User: What surface does this nanobody cover on the bacterial acetolactate synthase small subunit?

Target: MADTLGKSELEVIKPQKREIRKGQVRKHIITVKVRNEMGVLARIATLIAGKGYNIEGLSVGETHEKGISRMTIEVIGDDIVIEQVVKQLRRLIDTLKVSDLTDVPHVERELALIKVYTPSSRARDEVLRITEIFRGKVVDVSPDTYTIEVTGDEDKINAMIELLKPFGIKEMARTGKVAMRREMSIKEEENE

Starting nanobody: DVQLVESGGGLVQPGGSLRLSCAASGFTFSSATMGWFRQAPGKEREFIGAIFPAVDSTYYAVSEKGRFTISRDNSKNTLYLQMNSLRPEDTAVYYCAADTKGIIQPERPEEYDYWGQGTLVTVSS

The two are predicted to dock like this:
């Protein structure tokens, strides 16, 4: 009983020369459009856990269409692993679309909340300066801490974390990536 | 090899002062978070305070505010603990500790990678 609701559409740009690069591990970004039926998220999580895939991050949220959600999944592995992940996700009856964005022009964003020790006025001033440079916001204050909100791609978030580490990070929360294909992208030619 | 060696402990009278030193080697001292802990007989190890690499930012246990001061000298790779107004209940073995990997909560002993052997401070009544 599969696929009467429409199959997941493959949005993966076909590689020019498909070459198995076993052993070359890298981060992959997959997006999944799913129906919000009872237990669908649990089934996806069970599938991923049951296959032992190395998941670095996962975000999920409802879309503008009622009853439809979008997931962004970060998977560590070689190209064979990613093909397996995409294949397994497409077999789920509630999966409407699976896209591999790893090598496709896309935008990605993540929100982080970073609680930093600021027990002195000098520490507070420097943390504020870093926050302004990264266009973040102070969203909570205590006698010894500032909590900073920052959004951006992974490189921006990681750079801010590295600059804040010397002050002492008490607590941090990250949403994981939300990713979306860029409009008007040009697919590469498959021919040499 | 990382080494942390505390010194400066000894016998002191109540109300007195003592300065402890922790000589460090084997890592980039100026980039590390350094902490002071103590352990009295029959008690668990207790956090005193820490100094972060940035701007000499110091963070103290609430109970120790005002009597103890942490400082460091990066040119000598040495961490200091100045203790004033000492009391018999300050009698303990004092340890320095270092985090070289980016510690998140300095009051937690498990966050530190390296520990010294300790120096005994006795405050006699």
């Amino acid at each position: 009983m599969a696929d009467t609701l429409g199959k997941s559409e493959l949005e993966v740009i076909k590689p020019q020369k498909r070459e198995i690069r076993k052993g070359q591990v890298r981060k992959h970004i997959i997006t999944v459009k799913v129906r919000n039926e009872m237990g669908v998220l649990a089934r996806i999580a069970t599938l991923i856990a049951g296959k032992g895939y190395n998941i670095e991050g996962l975000s999920v949220g409802e879309t503008h269409e009622k009853g439809i959600s979008r997931m962004t999944i970060e998977v560590i592995g070689d190209d064979i692993v990613i093909e397996q992940v995409v294949k397994q996700l497409r077999r789920l009856i509630d999966t409407l679309k699976v896209s591999d964005l790893t090598d496709v022009p896309h935008v990605e964003r993540e929100l982080a909340l970073i609680k930093v020790y600021t027990p002195s006025s000098r520490a507070r001033d420097e943390v504020l300066r870093i926050t302004e440079i990264f266009r973040g916001k102070v969203v909570d204050v205590s006698p010894d801490t500032y909590t900073i909100e920052v959004t951006g791609d992974e490189d921006k978030i990681n750079a801010m974390i590295e600059l804040l580490k010397p002050f002492g990070i008490k607590e941090m929360a990250r949403t994981g990536k939300v990713a979306m294909r860029r409009e008007m992208s040009i697919k590469e030619e498959e021919n040499e | 090899d990382v080494q942390l060696v505390e010194s400066g402990g000894g016998l002191v009278q109540p109300g007195g002062s003592l300065r402890l030193s922790c000589a460090a080697s084997g890592f980039t001292f100026s980039s590390a978070t350094m902490g002071w802990f103590r352990q009295a007989p029959g008690k668990e190890r207790e956090f005193i305070g820490a100094i972060f690499p940035a701007v000499d930012s110091t963070y103290y246990a609430v109970s120790e505010k005002g009597r103890f001061t942490i400082s460091r000298d990066n040119s000598k790779n040495t961490l200091y603990l100045q203790m004033n107004s000492l009391r018999p209940e300050d009698t303990a073995v004092y340890y320095c500790a270092a985090d070289t990997k980016g510690i998140i909560q300095p009051e937690r002993p498990e966050e530190y990678d390296y520990w010294g052997q300790g120096t005994l401070v006795t405050v006699s009544s």

Expert: Its CDR2 and CDR3 loops cover a patch where two target helices meet neighbouring strands and loops. Target Y117 to A123 forms one part and K165 to K170 another, with D144 nearby. Numbering runs sequentially along each chain, without an antibody scheme. All structures and outcomes here come from computation rather than experiment. Each trial is compared with the working design, the best one so far.

User: In CDR2, F52 rests against target Y117, F167 and G168, and Y59 against target Y117 and D144. Does F52L+Y59F sacrifice binding strength?

Expert: Yes, predicted strength falls sharply, and the nanobody has no reliable placement. Leucine may cover the target's aromatic patch poorly, but this trial cannot separate the two swaps.

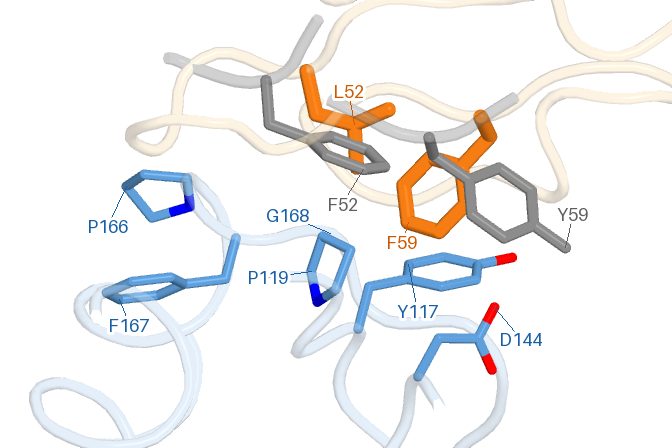
F52L+Y59F near target Y117, D144 and F167, with old side chains gray, new ones orange and target residues blue. Here and below, any dashes link polar atoms that lie close in one sampled model; some don't hold up in repeat predictions, and the text doesn't count them.

User: P53 in CDR2 lies against target P166. What's the likely effect of P53W?

Expert: Likely a large loss in binding. No dependable pose emerges. Tryptophan is much bulkier and lacks proline's backbone restraint, and either change could upset the loop.

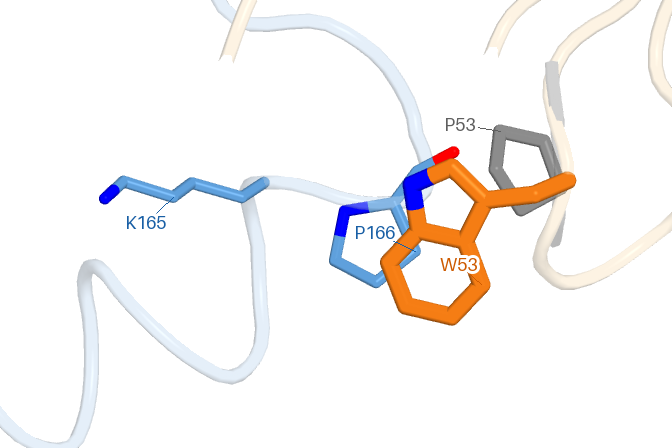
P53W laid onto the earlier pose, beside target K165 and P166.

User: In CDR2, A54 touches target P166 and F167, with a backbone hydrogen bond to P166, while S57 grazes target P119, S120 and A123. Does A54L+S57P compromise recognition of the target?

Expert: Yes, predicted recognition is badly compromised, and the new contacts are uncertain. Leucine might crowd the backbone bond, or proline might distort the loop.

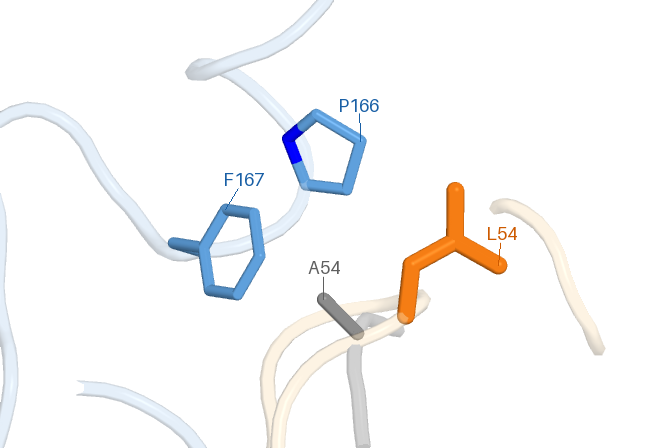
A54L laid onto the earlier pose, beside target P166 and F167.

User: Binder P53 meets target P166, and I104 in CDR3 meets target I169 and K170. Tell me plainly whether P53N+I104L helps or harms binding.

Expert: It harms predicted binding greatly. With no trustworthy pose and both loops changed, neither swap can take the blame alone.

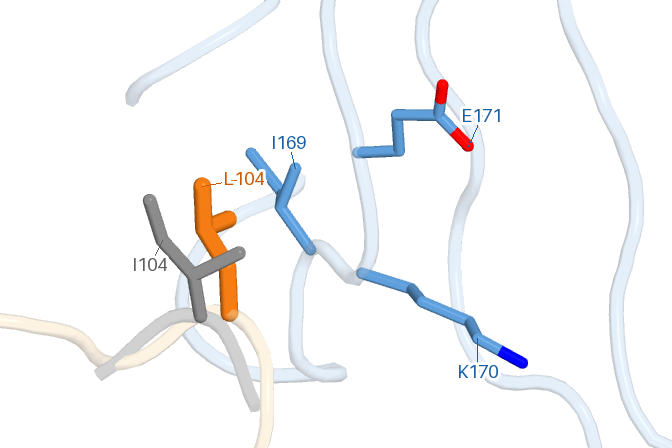
I104L overlaid on the earlier pose, near target I169, K170 and E171.

User: Binder S57 only skims target P119, S120 and A123. Does S57V sacrifice binding strength?

Expert: Yes, much of the predicted strength goes, along with any clear placement. Serine's faint contacts don't explain this, though the loop may need a small residue here.

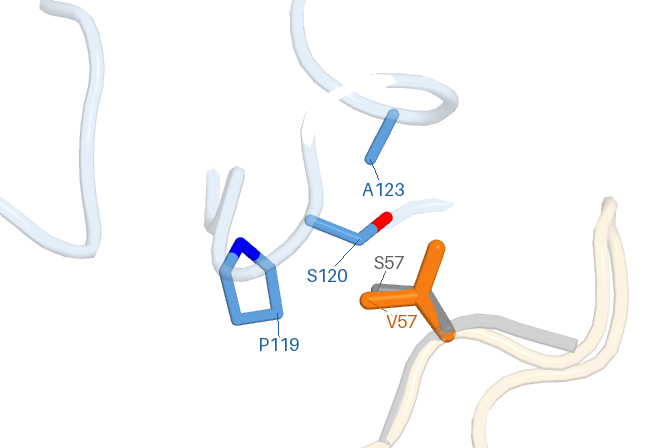
S57V overlaid on the earlier pose, near target P119, S120 and A123.

User: Binder I104 leans on target I169 and K170. What's the likely effect of I104F?

Expert: Likely a large loss in binding. The resulting pose is unreliable, but a broad ring may fit poorly where branched isoleucine sits.

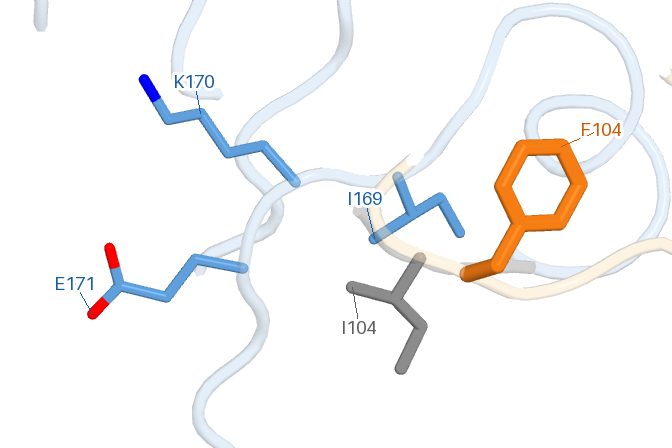
I104F with target I169, K170 and E171.

User: Binder A54 hydrogen-bonds to the backbone of target P166 and touches target F167. Does A54Y compromise recognition?

Expert: Yes, severely in the prediction, which settles on no convincing pose. Such a close approach between backbones probably leaves little room beyond alanine's methyl group.

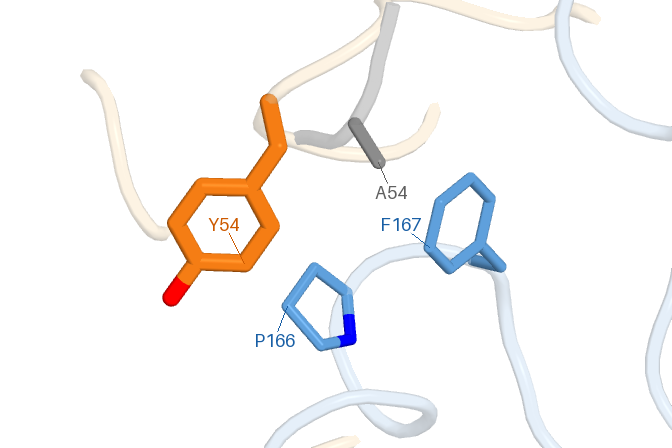
A54Y placed on the earlier pose, beside target P166 and F167.

User: Q105 in CDR3 lies along target K170 and hydrogen-bonds to its backbone. Does Q105T help or harm binding?

Expert: It helps predicted binding, and Q105T enters the working design. Threonine only brushes target Y117 and K170, and binder I104 loses its packing against target I169 and K170. These thinner contacts don't explain the gain, though a shorter side chain may be easier to accommodate.

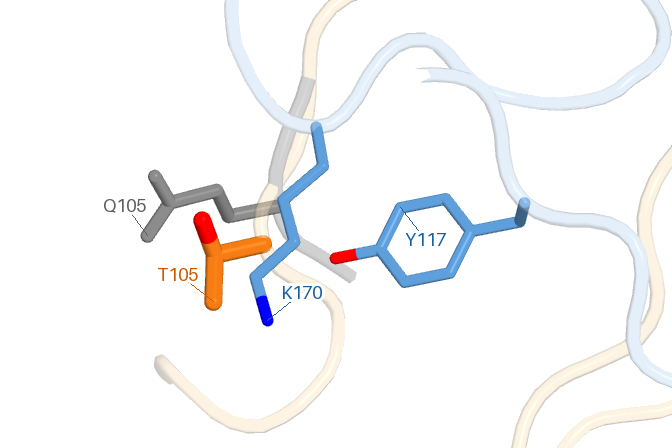
Q105T with target Y117 and K170.

User: Binder F52 covers target Y117, F167 and G168. Does F52E sacrifice binding strength?

Expert: Yes, expected strength drops steeply, and the nanobody cannot be placed with confidence. Glutamate brings a charge to a largely nonpolar patch. Together with the pair containing F52L, this suggests the aromatic ring matters.

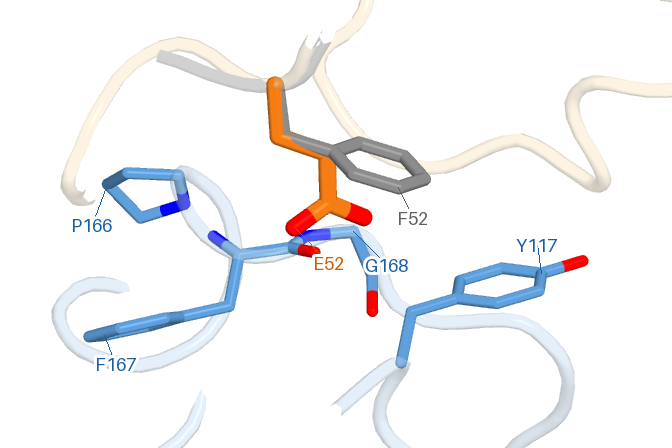
F52E placed on the earlier pose, among target Y117, P166, F167 and G168.

User: P106 in CDR3 sits against target Y117. What's the likely effect of P106A?

Expert: Likely a large gain in binding, so P106A joins Q105T in the working design. Alanine keeps the packing and adds a hydrogen bond from its backbone to target Y117. Binder T105 now touches target K170 and bonds to its backbone, while binder E107 forms a salt bridge with that lysine. Proline lacks a backbone NH, so replacing it plausibly supplies a donor and lets the loop settle.

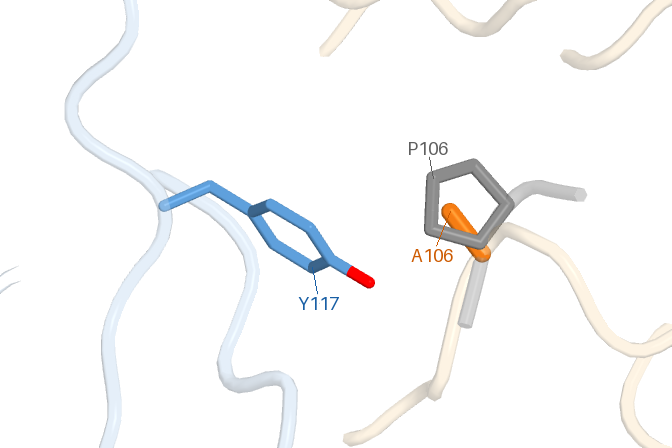
P106A with target Y117.

User: K101 in CDR3 hardly reaches target K165. Does K101W compromise recognition?

Expert: No, predicted recognition is about the same, and the swap is not kept. Tryptophan makes equally faint contact with target K165, suggesting a peripheral position.

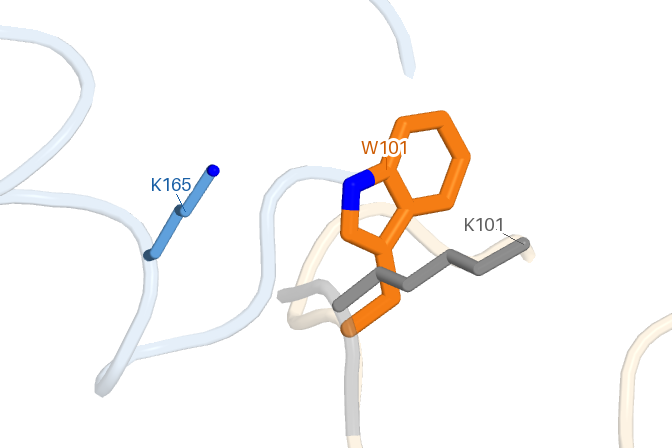
K101W with target K165.

User: Binder Y59 now contacts target Y117, P119 and D144, and binder T105 touches target K170 and bonds to its backbone. Tell me plainly whether Y59F+T105N helps or harms.

Expert: It helps predicted binding, and both swaps join the working design. F59 keeps the same partners, so the hydroxyl seems dispensable. N105 still touches target K170 but without the hydrogen bond, and binder E107 loses its salt bridge and a hydrogen bond to target Y117. The contacts don't account for the improvement, and neither swap earns the credit alone.

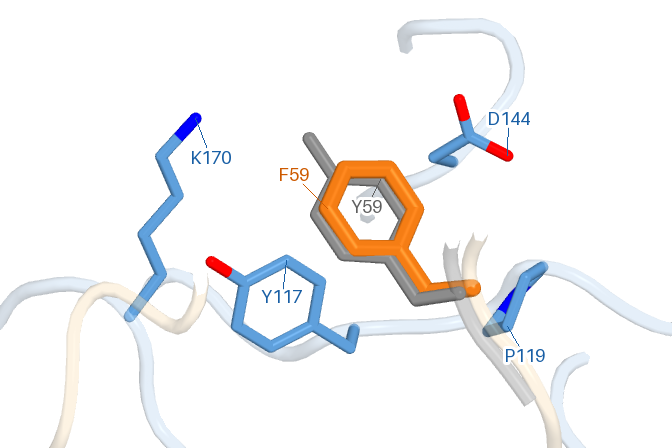
Y59F with target Y117, P119, D144 and K170.

User: Binder A106 holds target Y117 through packing and a hydrogen bond from its own backbone. Does A106K sacrifice binding strength?

Expert: Yes, modelled strength falls a long way. Lysine keeps both interactions, and the backbone of binder I104 gains a bond to target Y117, but binder V55 loses its packing on target A123. A long, charged side chain may shift the nanobody, though the contacts scarcely explain so large a loss.

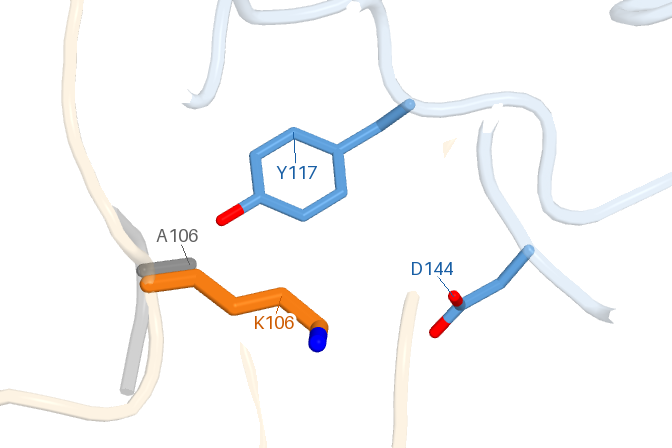
A106K with target Y117 and D144.

User: Binder I104 now shares a backbone-to-backbone hydrogen bond with target I169. What's the likely effect of I104Y?

Expert: Likely a loss in binding. Tyrosine merely grazes target I169, binder G102 also loses its backbone bond to that residue, and binder F59 slips off target P119. Binder N105 and E107 gain hydrogen bonds to target Y117, and E107 regains its salt bridge with target K170. The ring may disrupt backbone pairing that is worth more than those additions.

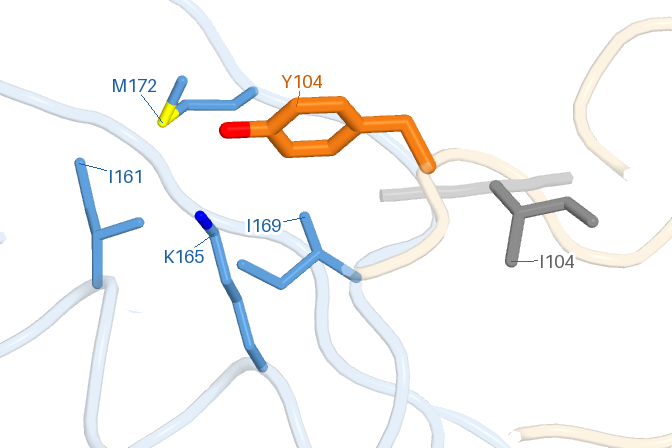
I104Y with target I161, K165, I169 and M172.

User: T58 in CDR2 lightly brushes target P119, while binder I104 pairs with the backbone of target I169. Does T58Y+I104L compromise recognition?

Expert: Yes, predicted recognition suffers greatly. Y58 settles against target P119, but binder F59 loses that contact. L104 only skims target I169, K170 and M172, binder G102 loses its bond to target I169, and binder I103 no longer rests on target K165. The lost pairing resembles I104Y, although either swap could be responsible.

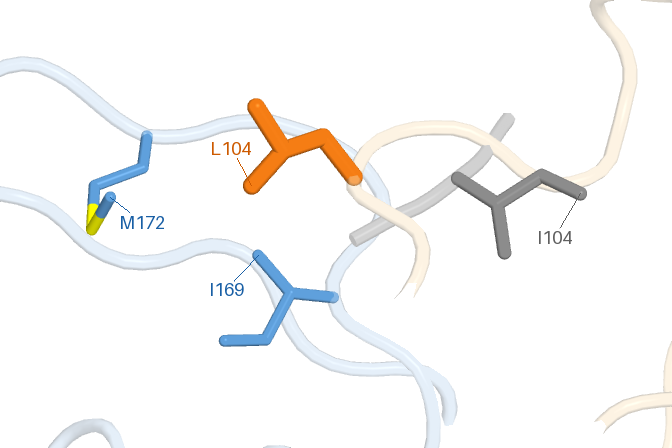
I104L with target I169 and M172.

User: Binder S57 now rests against target P119. Tell me plainly whether S57W helps or harms binding.

Expert: It harms predicted binding severely, leaving no credible pose. As with valine and the pair containing proline, this position may have little room for anything bulkier than serine.

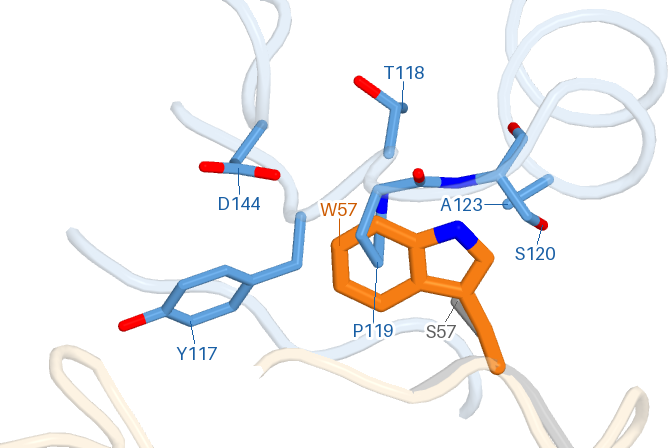
S57W laid onto the earlier pose, near target Y117, P119, S120 and A123.

User: Which design comes out best overall?

Expert: The one carrying Y59F+Q105N+P106A relative to the start, with far better predicted binding and a confidently modelled interface.

Its sequence is: DVQLVESGGGLVQPGGSLRLSCAASGFTFSSATMGWFRQAPGKEREFIGAIFPAVDSTFYAVSEKGRFTISRDNSKNTLYLQMNSLRPEDTAVYYCAADTKGIINAERPEEYDYWGQGTLVTVSS

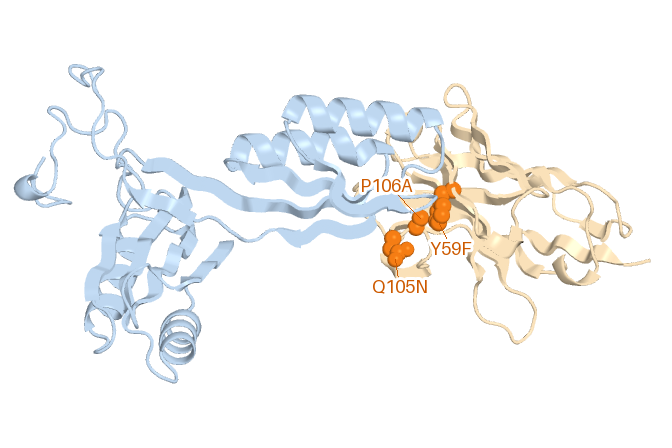
The final complex, with the target pale blue, the binder pale orange and side chains that differ from the start as orange spheres.

User: What does this target want from a binder?

Expert: In CDR2, the predictions favor aromatic rings around target Y117: F52, which also covers target F167 and G168, and F59, which reaches target P119 and D144. Between them they favor compact residues, with P53 and A54 against target P166, V55 against target R122 and A123, and S57 against target P119.

In CDR3, they favor backbone hydrogen bonds, from G102 and I104 to target I169 and from a small A106 to target Y117. Binder I103 adds nonpolar contact with target K165 and I169, and a short polar residue at binder position 105 suits target K170.

They argue against charge at binder position 52, bulk at 53, 54 or 57, aromatic rings at 104, and proline or lysine at 106. Extra side-chain bonds appear to be a poor trade when they cost the backbone pairing with target I169.